# Substitutions in a minibinder against a VOC family protein

The binder covered a largely hydrophobic surface on a VOC family protein from Alphaproteobacteria, where a helix lies beside a β-sheet with an open edge and charged residues line the rim. In the starting design, a 71-residue minibinder, the first helix lay across this surface and the fourth strand paired with the sheet edge. All structures and changes in binding described here were computed, and none was checked by experiment.

Target sequence: MGEGTHVAFRVENRAMVHAFHAAGLRAGGKDNGAPGLRPRYGASYYAAFILDPDGINVEAVCYAMEEPSASVDGDAP

Starting binder sequence: LKRMRVVIEKDGKKVGEAEAFTLKVVFEAAILFFFAVKRKRKKSRERLRYTFYAYVEGENKPIEFEVEIRD

Each candidate was made from the baseline, meaning the best design up to that point, and compared with it.

Candidate 1. F27V replaced a phenylalanine on the binder helix that lay among target F9, V11, M16, A19 and F20. The substitution was predicted to be strongly deleterious. No reliable bound arrangement emerged, probably because valine is too short to fill the hydrophobic hollow between the target's helix and sheet.

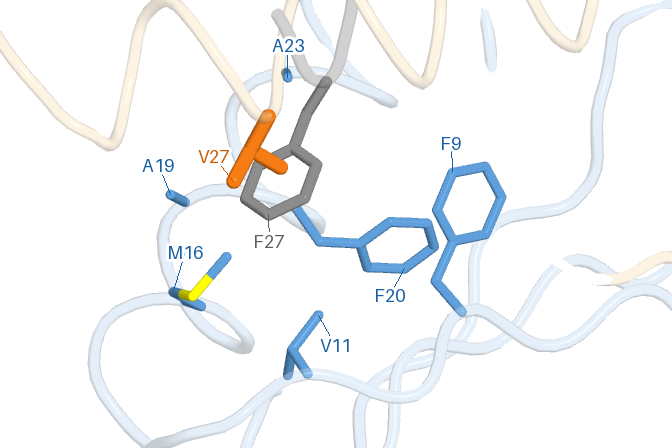
F27V beside target F9, V11, M16, A19, F20 and A23, with the old side chain gray, the new one orange and target residues blue. These views use one predicted model apiece and draw its polar contacts as dashes; the description keeps to bonds found in a majority of the models.

Candidate 2. F65H changed a residue on the binder's pairing strand that touched target F9, V11 and M16. The predicted effect was strongly deleterious. The binder could not be placed with confidence, which suggests that a smaller, polar ring is a poor match for this nonpolar patch.

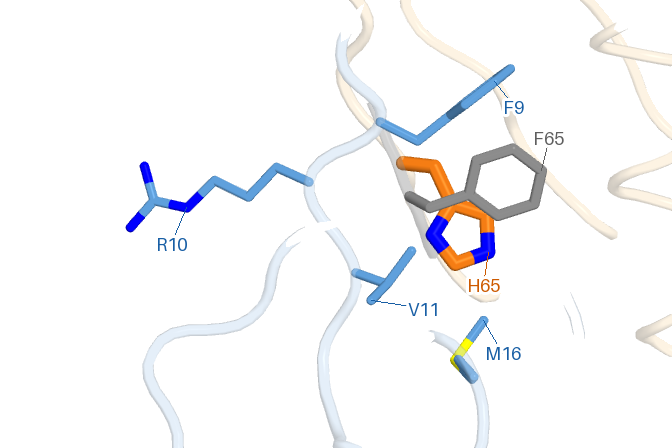
F65H with target F9, R10, V11 and M16.

Candidate 3. V25E put a glutamate at a binder helix position that had no lasting contact with the target. It was predicted to be beneficial and became the baseline. The glutamate made no steady contact either, but binder L23 now reached target A19, binder F34 met target F9, and binder K38 formed a salt bridge with target D52. The benefit was presumably indirect, perhaps because a polar side chain suits this part of the helix.

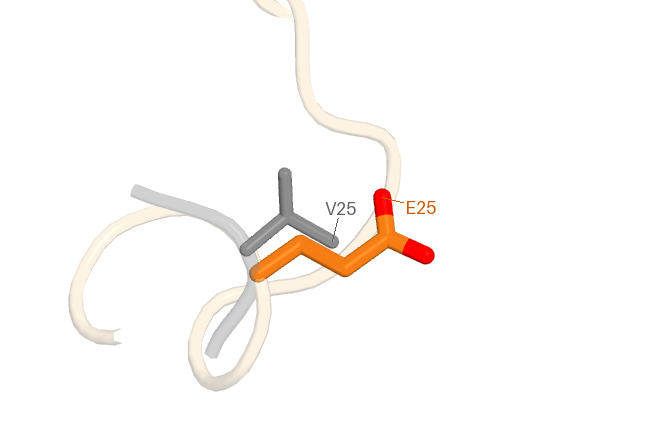
V25E, with no target residue near enough to be drawn.

Candidate 4. F35I+V67S altered binder F35, which rested against target A27, D52 and P53, and binder V67, which touched target F9. Together they were predicted to be deleterious. The serine still met target F9, but the isoleucine only grazed target D52 and D54. Binder L32 lost target A27, and the salt bridge from binder K38 disappeared. Poorer coverage of the rim or a less stable strand could be responsible, as neither substitution was tried alone.

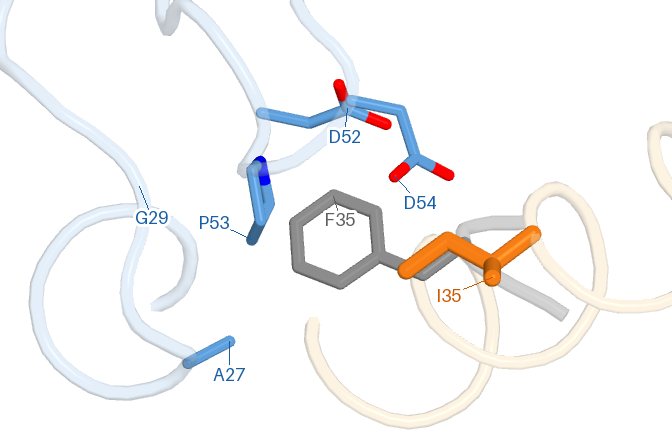
F35I with target A27, G29, D52, P53 and D54.

Candidate 5. K38L removed the binder lysine that paired with target D52 and touched target I56. Predicted to be beneficial, it was carried forward. The leucine kept target I56 and added target V7, while binder I31 gained target G24. An uncharged side chain apparently suited this aliphatic patch well enough to outweigh the lost salt bridge.

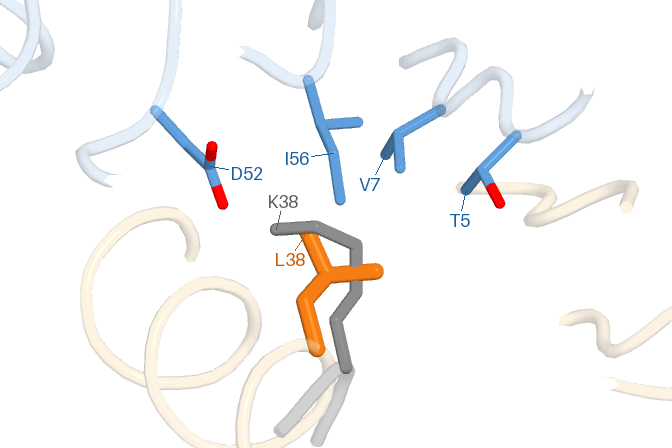
K38L with target T5, V7, D52 and I56.

Candidate 6. K43D reversed a charge late in the binder helix, at a position without steady target contact. The change was predicted to be deleterious. The aspartate also stayed clear of the target, and small shifts around binder K24 and E28 did not explain the result. One possibility is that aspartate destabilized the helix, as it often does near the C-terminal end.

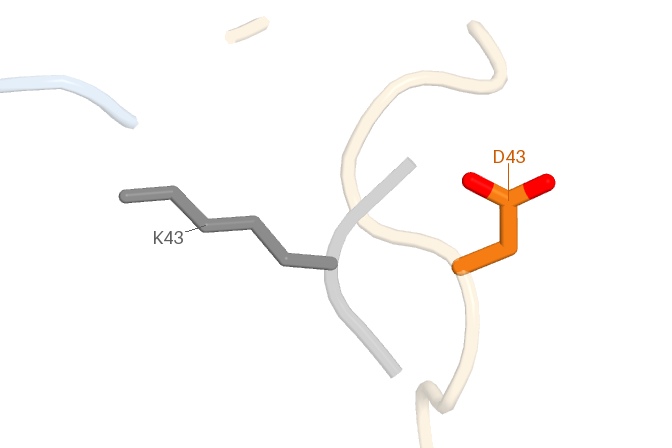
K43D, with the old binder laid onto the new pose and no target residue close enough to show.

Candidate 7. F27D put a carboxylate in place of the binder ring that contacted target F9, V11, M16, A19 and F20. This was predicted to be strongly deleterious. There was no dependable model of the complex, consistent with the cost of removing a large ring and burying a charge among nonpolar residues.

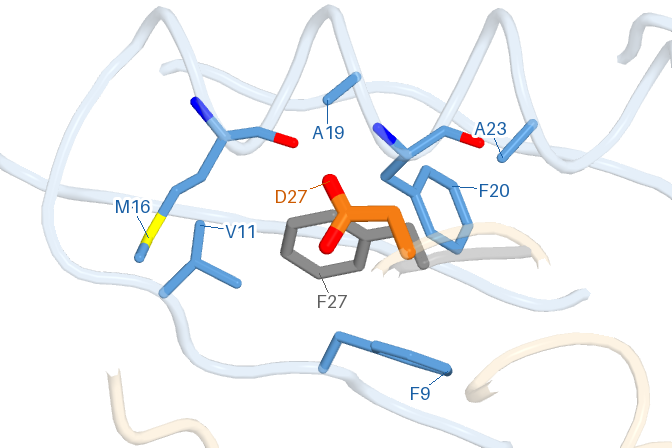
F27D laid onto the earlier design's pose, with target F9, V11, M16, A19, F20 and A23.

Candidate 8. E28A+A30G trimmed binder E28, which formed a salt bridge with target R26, and binder A30, which touched target F9. The pair was predicted to be strongly deleterious, and its position on the target was uncertain. Loss of the charge pair, loss of the methyl contact and glycine's tendency to loosen helices may each have contributed.

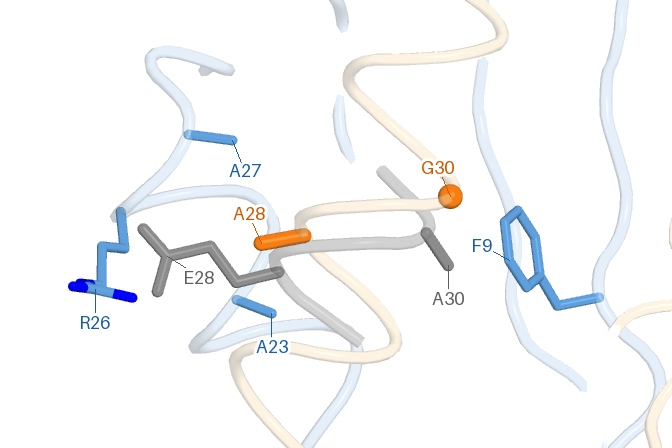
E28A+A30G with target F9, A23, R26 and A27.

Candidate 9. K24V+R70Y replaced binder K24, which lay against target A22 and A23, and binder R70, whose backbone hydrogen-bonded to that of target H6. The combination was predicted to be beneficial, and both substitutions entered the baseline. The valine contacted target A19, A22, A23 and R26, while the tyrosine kept the backbone bond and laid its ring against target H6. Either gain in packing could account for the improvement.

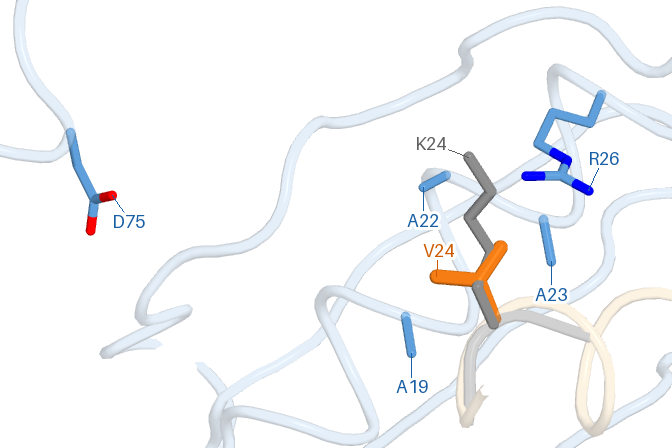
K24V with target A19, A22, A23 and R26.

Candidate 10. F27W enlarged the binder ring seated among target F9, V11, M16, A19 and F20. A strongly deleterious effect was predicted. Tryptophan retained those neighbors, added target A23 and hydrogen-bonded to the backbone of target M16. However, binder A30 lost target F9, and binder E28 no longer lay closely against target R26. The larger ring may have wedged the helix away despite making more contacts itself.

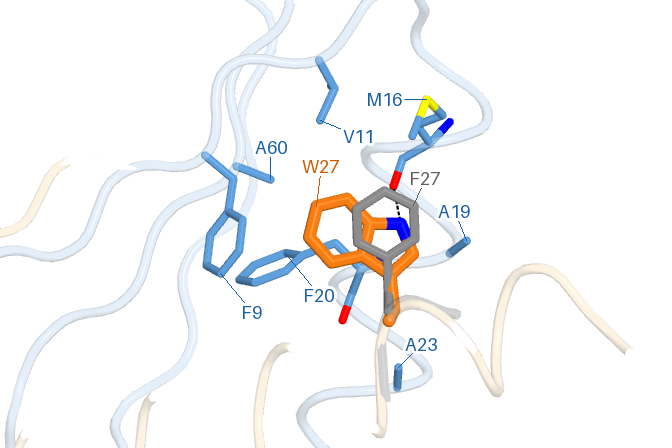
F27W with target F9, V11, M16, A19, F20, A23 and A60.

Candidate 11. I31L moved the branch point of a binder side chain that touched target F20, A23 and G24. It was predicted to be neutral and was not retained. Leucine met target F9, F20 and A23, apparently trading one nonpolar contact for a comparable one.

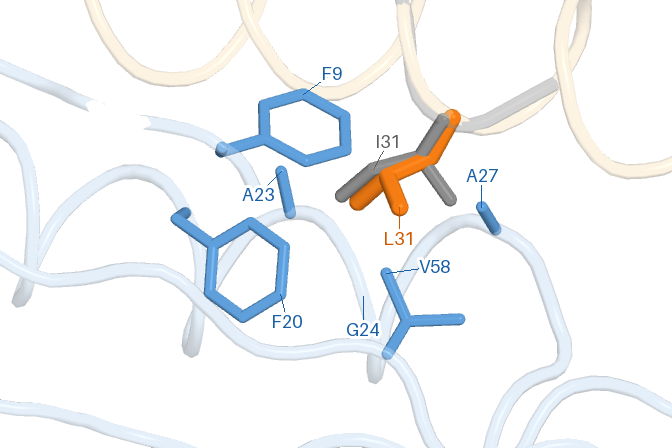
I31L with target F9, F20, A23, G24, A27 and V58.

Candidate 12. F27S+R39Q changed binder F27, in the hollow around target F9, M16 and F20, and binder R39, which only brushed target D54. The candidate was predicted to be strongly deleterious. Serine reached just target A19 and F20, and glutamine had no steady partner. Given the other results at binder position 27, the missing ring was the likelier cause, although R39Q was not tested separately.

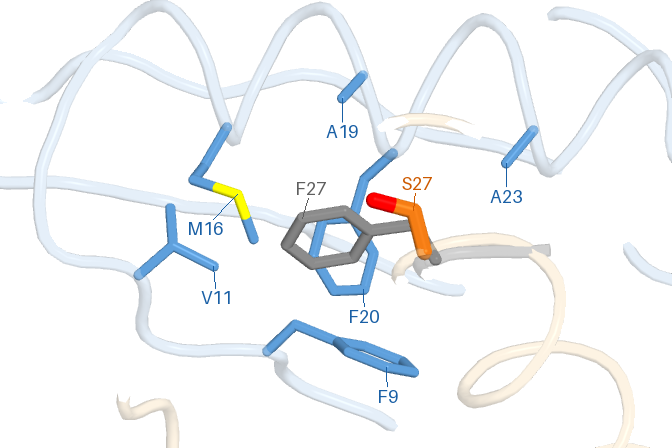
F27S with target F9, V11, M16, A19, F20 and A23.

Candidate 13. E25Q+L38T altered binder E25, in marginal contact with target R26, and binder L38, which covered target V7 and I56. The predicted result was neutral, so the baseline stayed. Glutamine remained peripheral and threonine kept only target I56, while binder F34 picked up target V7 and binder R39 formed a salt bridge with target D54. Unless opposing effects cancelled, the earlier gains at these positions did not strictly require a negative charge or a leucine.

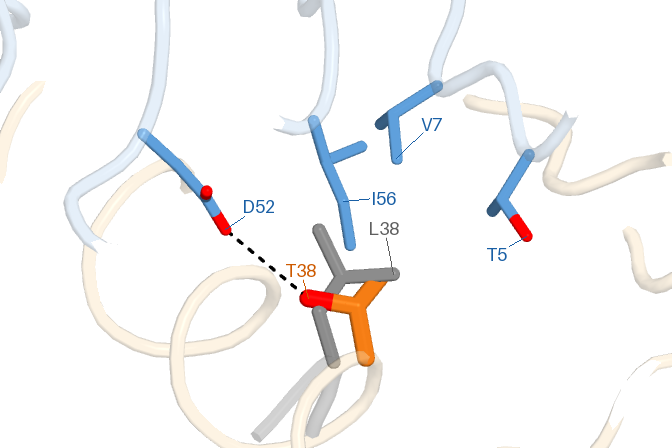
L38T with target T5, V7, D52 and I56.

Candidate 14. F34V shortened a binder helix residue that leaned on target F9. The substitution was predicted to be beneficial and was kept. Valine preserved that contact, and binder L38 gained target D52. The smaller side chain may have let the helix settle more closely, though the contacts changed too little to establish this.

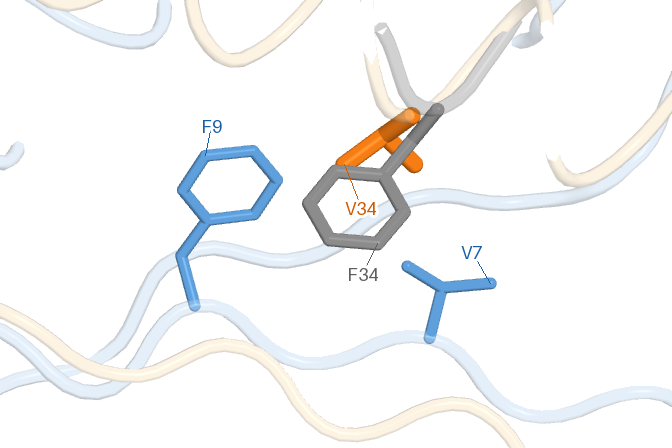
F34V with target V7 and F9.

Candidate 15. R45Y+F65N changed binder R45, a loop residue with no steady target contact, and binder F65, then touching target F9 and V11. The two were predicted to be deleterious in combination. The tyrosine found no partner and the asparagine kept only target V11. Binder F27 also lost target F9, and binder E68 lost its salt bridge with target R10. As with F65H, a polar residue probably disturbed the hydrophobic cluster, but the loop substitution may have mattered too.

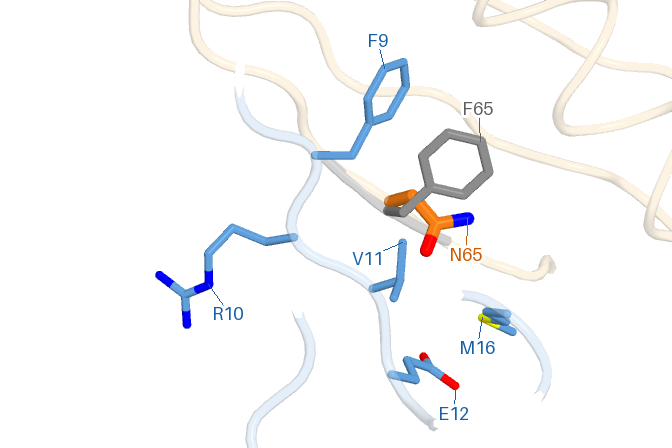
F65N with target F9, R10, V11, E12 and M16.

Candidate 16. A30Y introduced an aromatic ring where a binder methyl group had touched target F9. It was predicted to be strongly deleterious. Tyrosine still contacted target F9, but binder F27 and I31 no longer did, and the backbone bond between binder E66 and target R10 was lost. The added bulk likely crowded out its neighbors and strained the strand pairing.

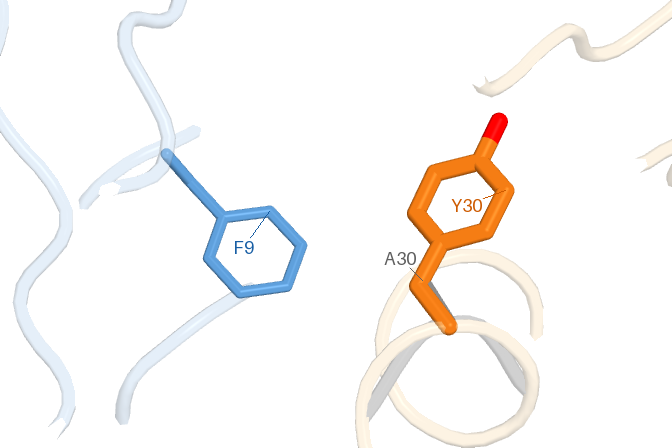
A30Y with target F9.

Candidate 17. L23K placed a charge at a binder helix position that contacted target M16 and A19. The effect was predicted to be neutral, and leucine was retained. Lysine touched only target A19, suggesting that this position was exposed enough to accept a charge and that its contact with target M16 mattered little.

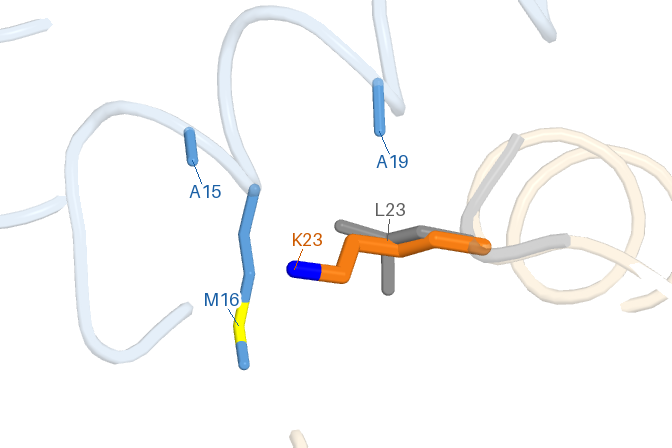
L23K with target A15, M16 and A19.

The best design overall was candidate 14, which carried K24V+V25E+F34V+K38L+R70Y and was predicted to be far better than the starting binder.

Final binder sequence: LKRMRVVIEKDGKKVGEAEAFTLVEVFEAAILFVFAVLRKRKKSRERLRYTFYAYVEGENKPIEFEVEIYD

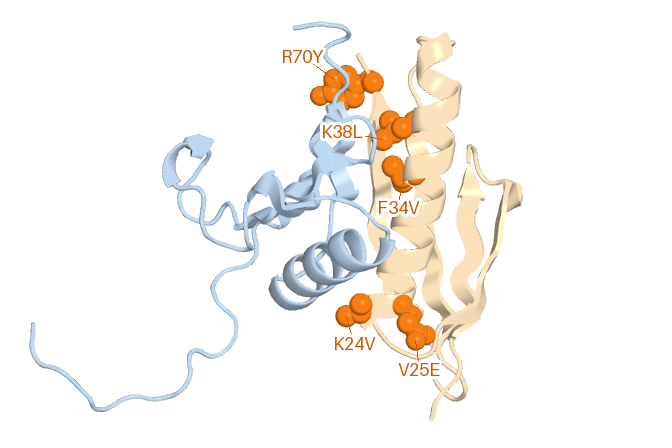
The whole final complex, with the target pale blue, the binder pale orange and side chains that differ from the start as orange spheres.

The predictions favored a closely fitted hydrophobic core around target F9 and the adjoining helix. Binder position 27 called for phenylalanine, with smaller, polar, charged and larger replacements all faring far worse. Around it, the favored binder residues were a small alanine at 30, isoleucine or leucine at 31, valine over phenylalanine at 34, and phenylalanine over polar residues at 65. Backbone hydrogen bonds from binder positions 66, 68 and 70 to target R10, A8 and H6 held the pairing strand alongside this core.

At the rim, the predictions favored a polar residue at binder position 25 and an uncharged one at 38, while 23 accepted leucine or lysine. Support for binder V24, Y70, F35 and V67, and for binder E28 opposite target R26, came only from paired substitutions. The changes to avoid in the binder were polarity in the core, extra bulk at 27 or 30, and aspartate at 43.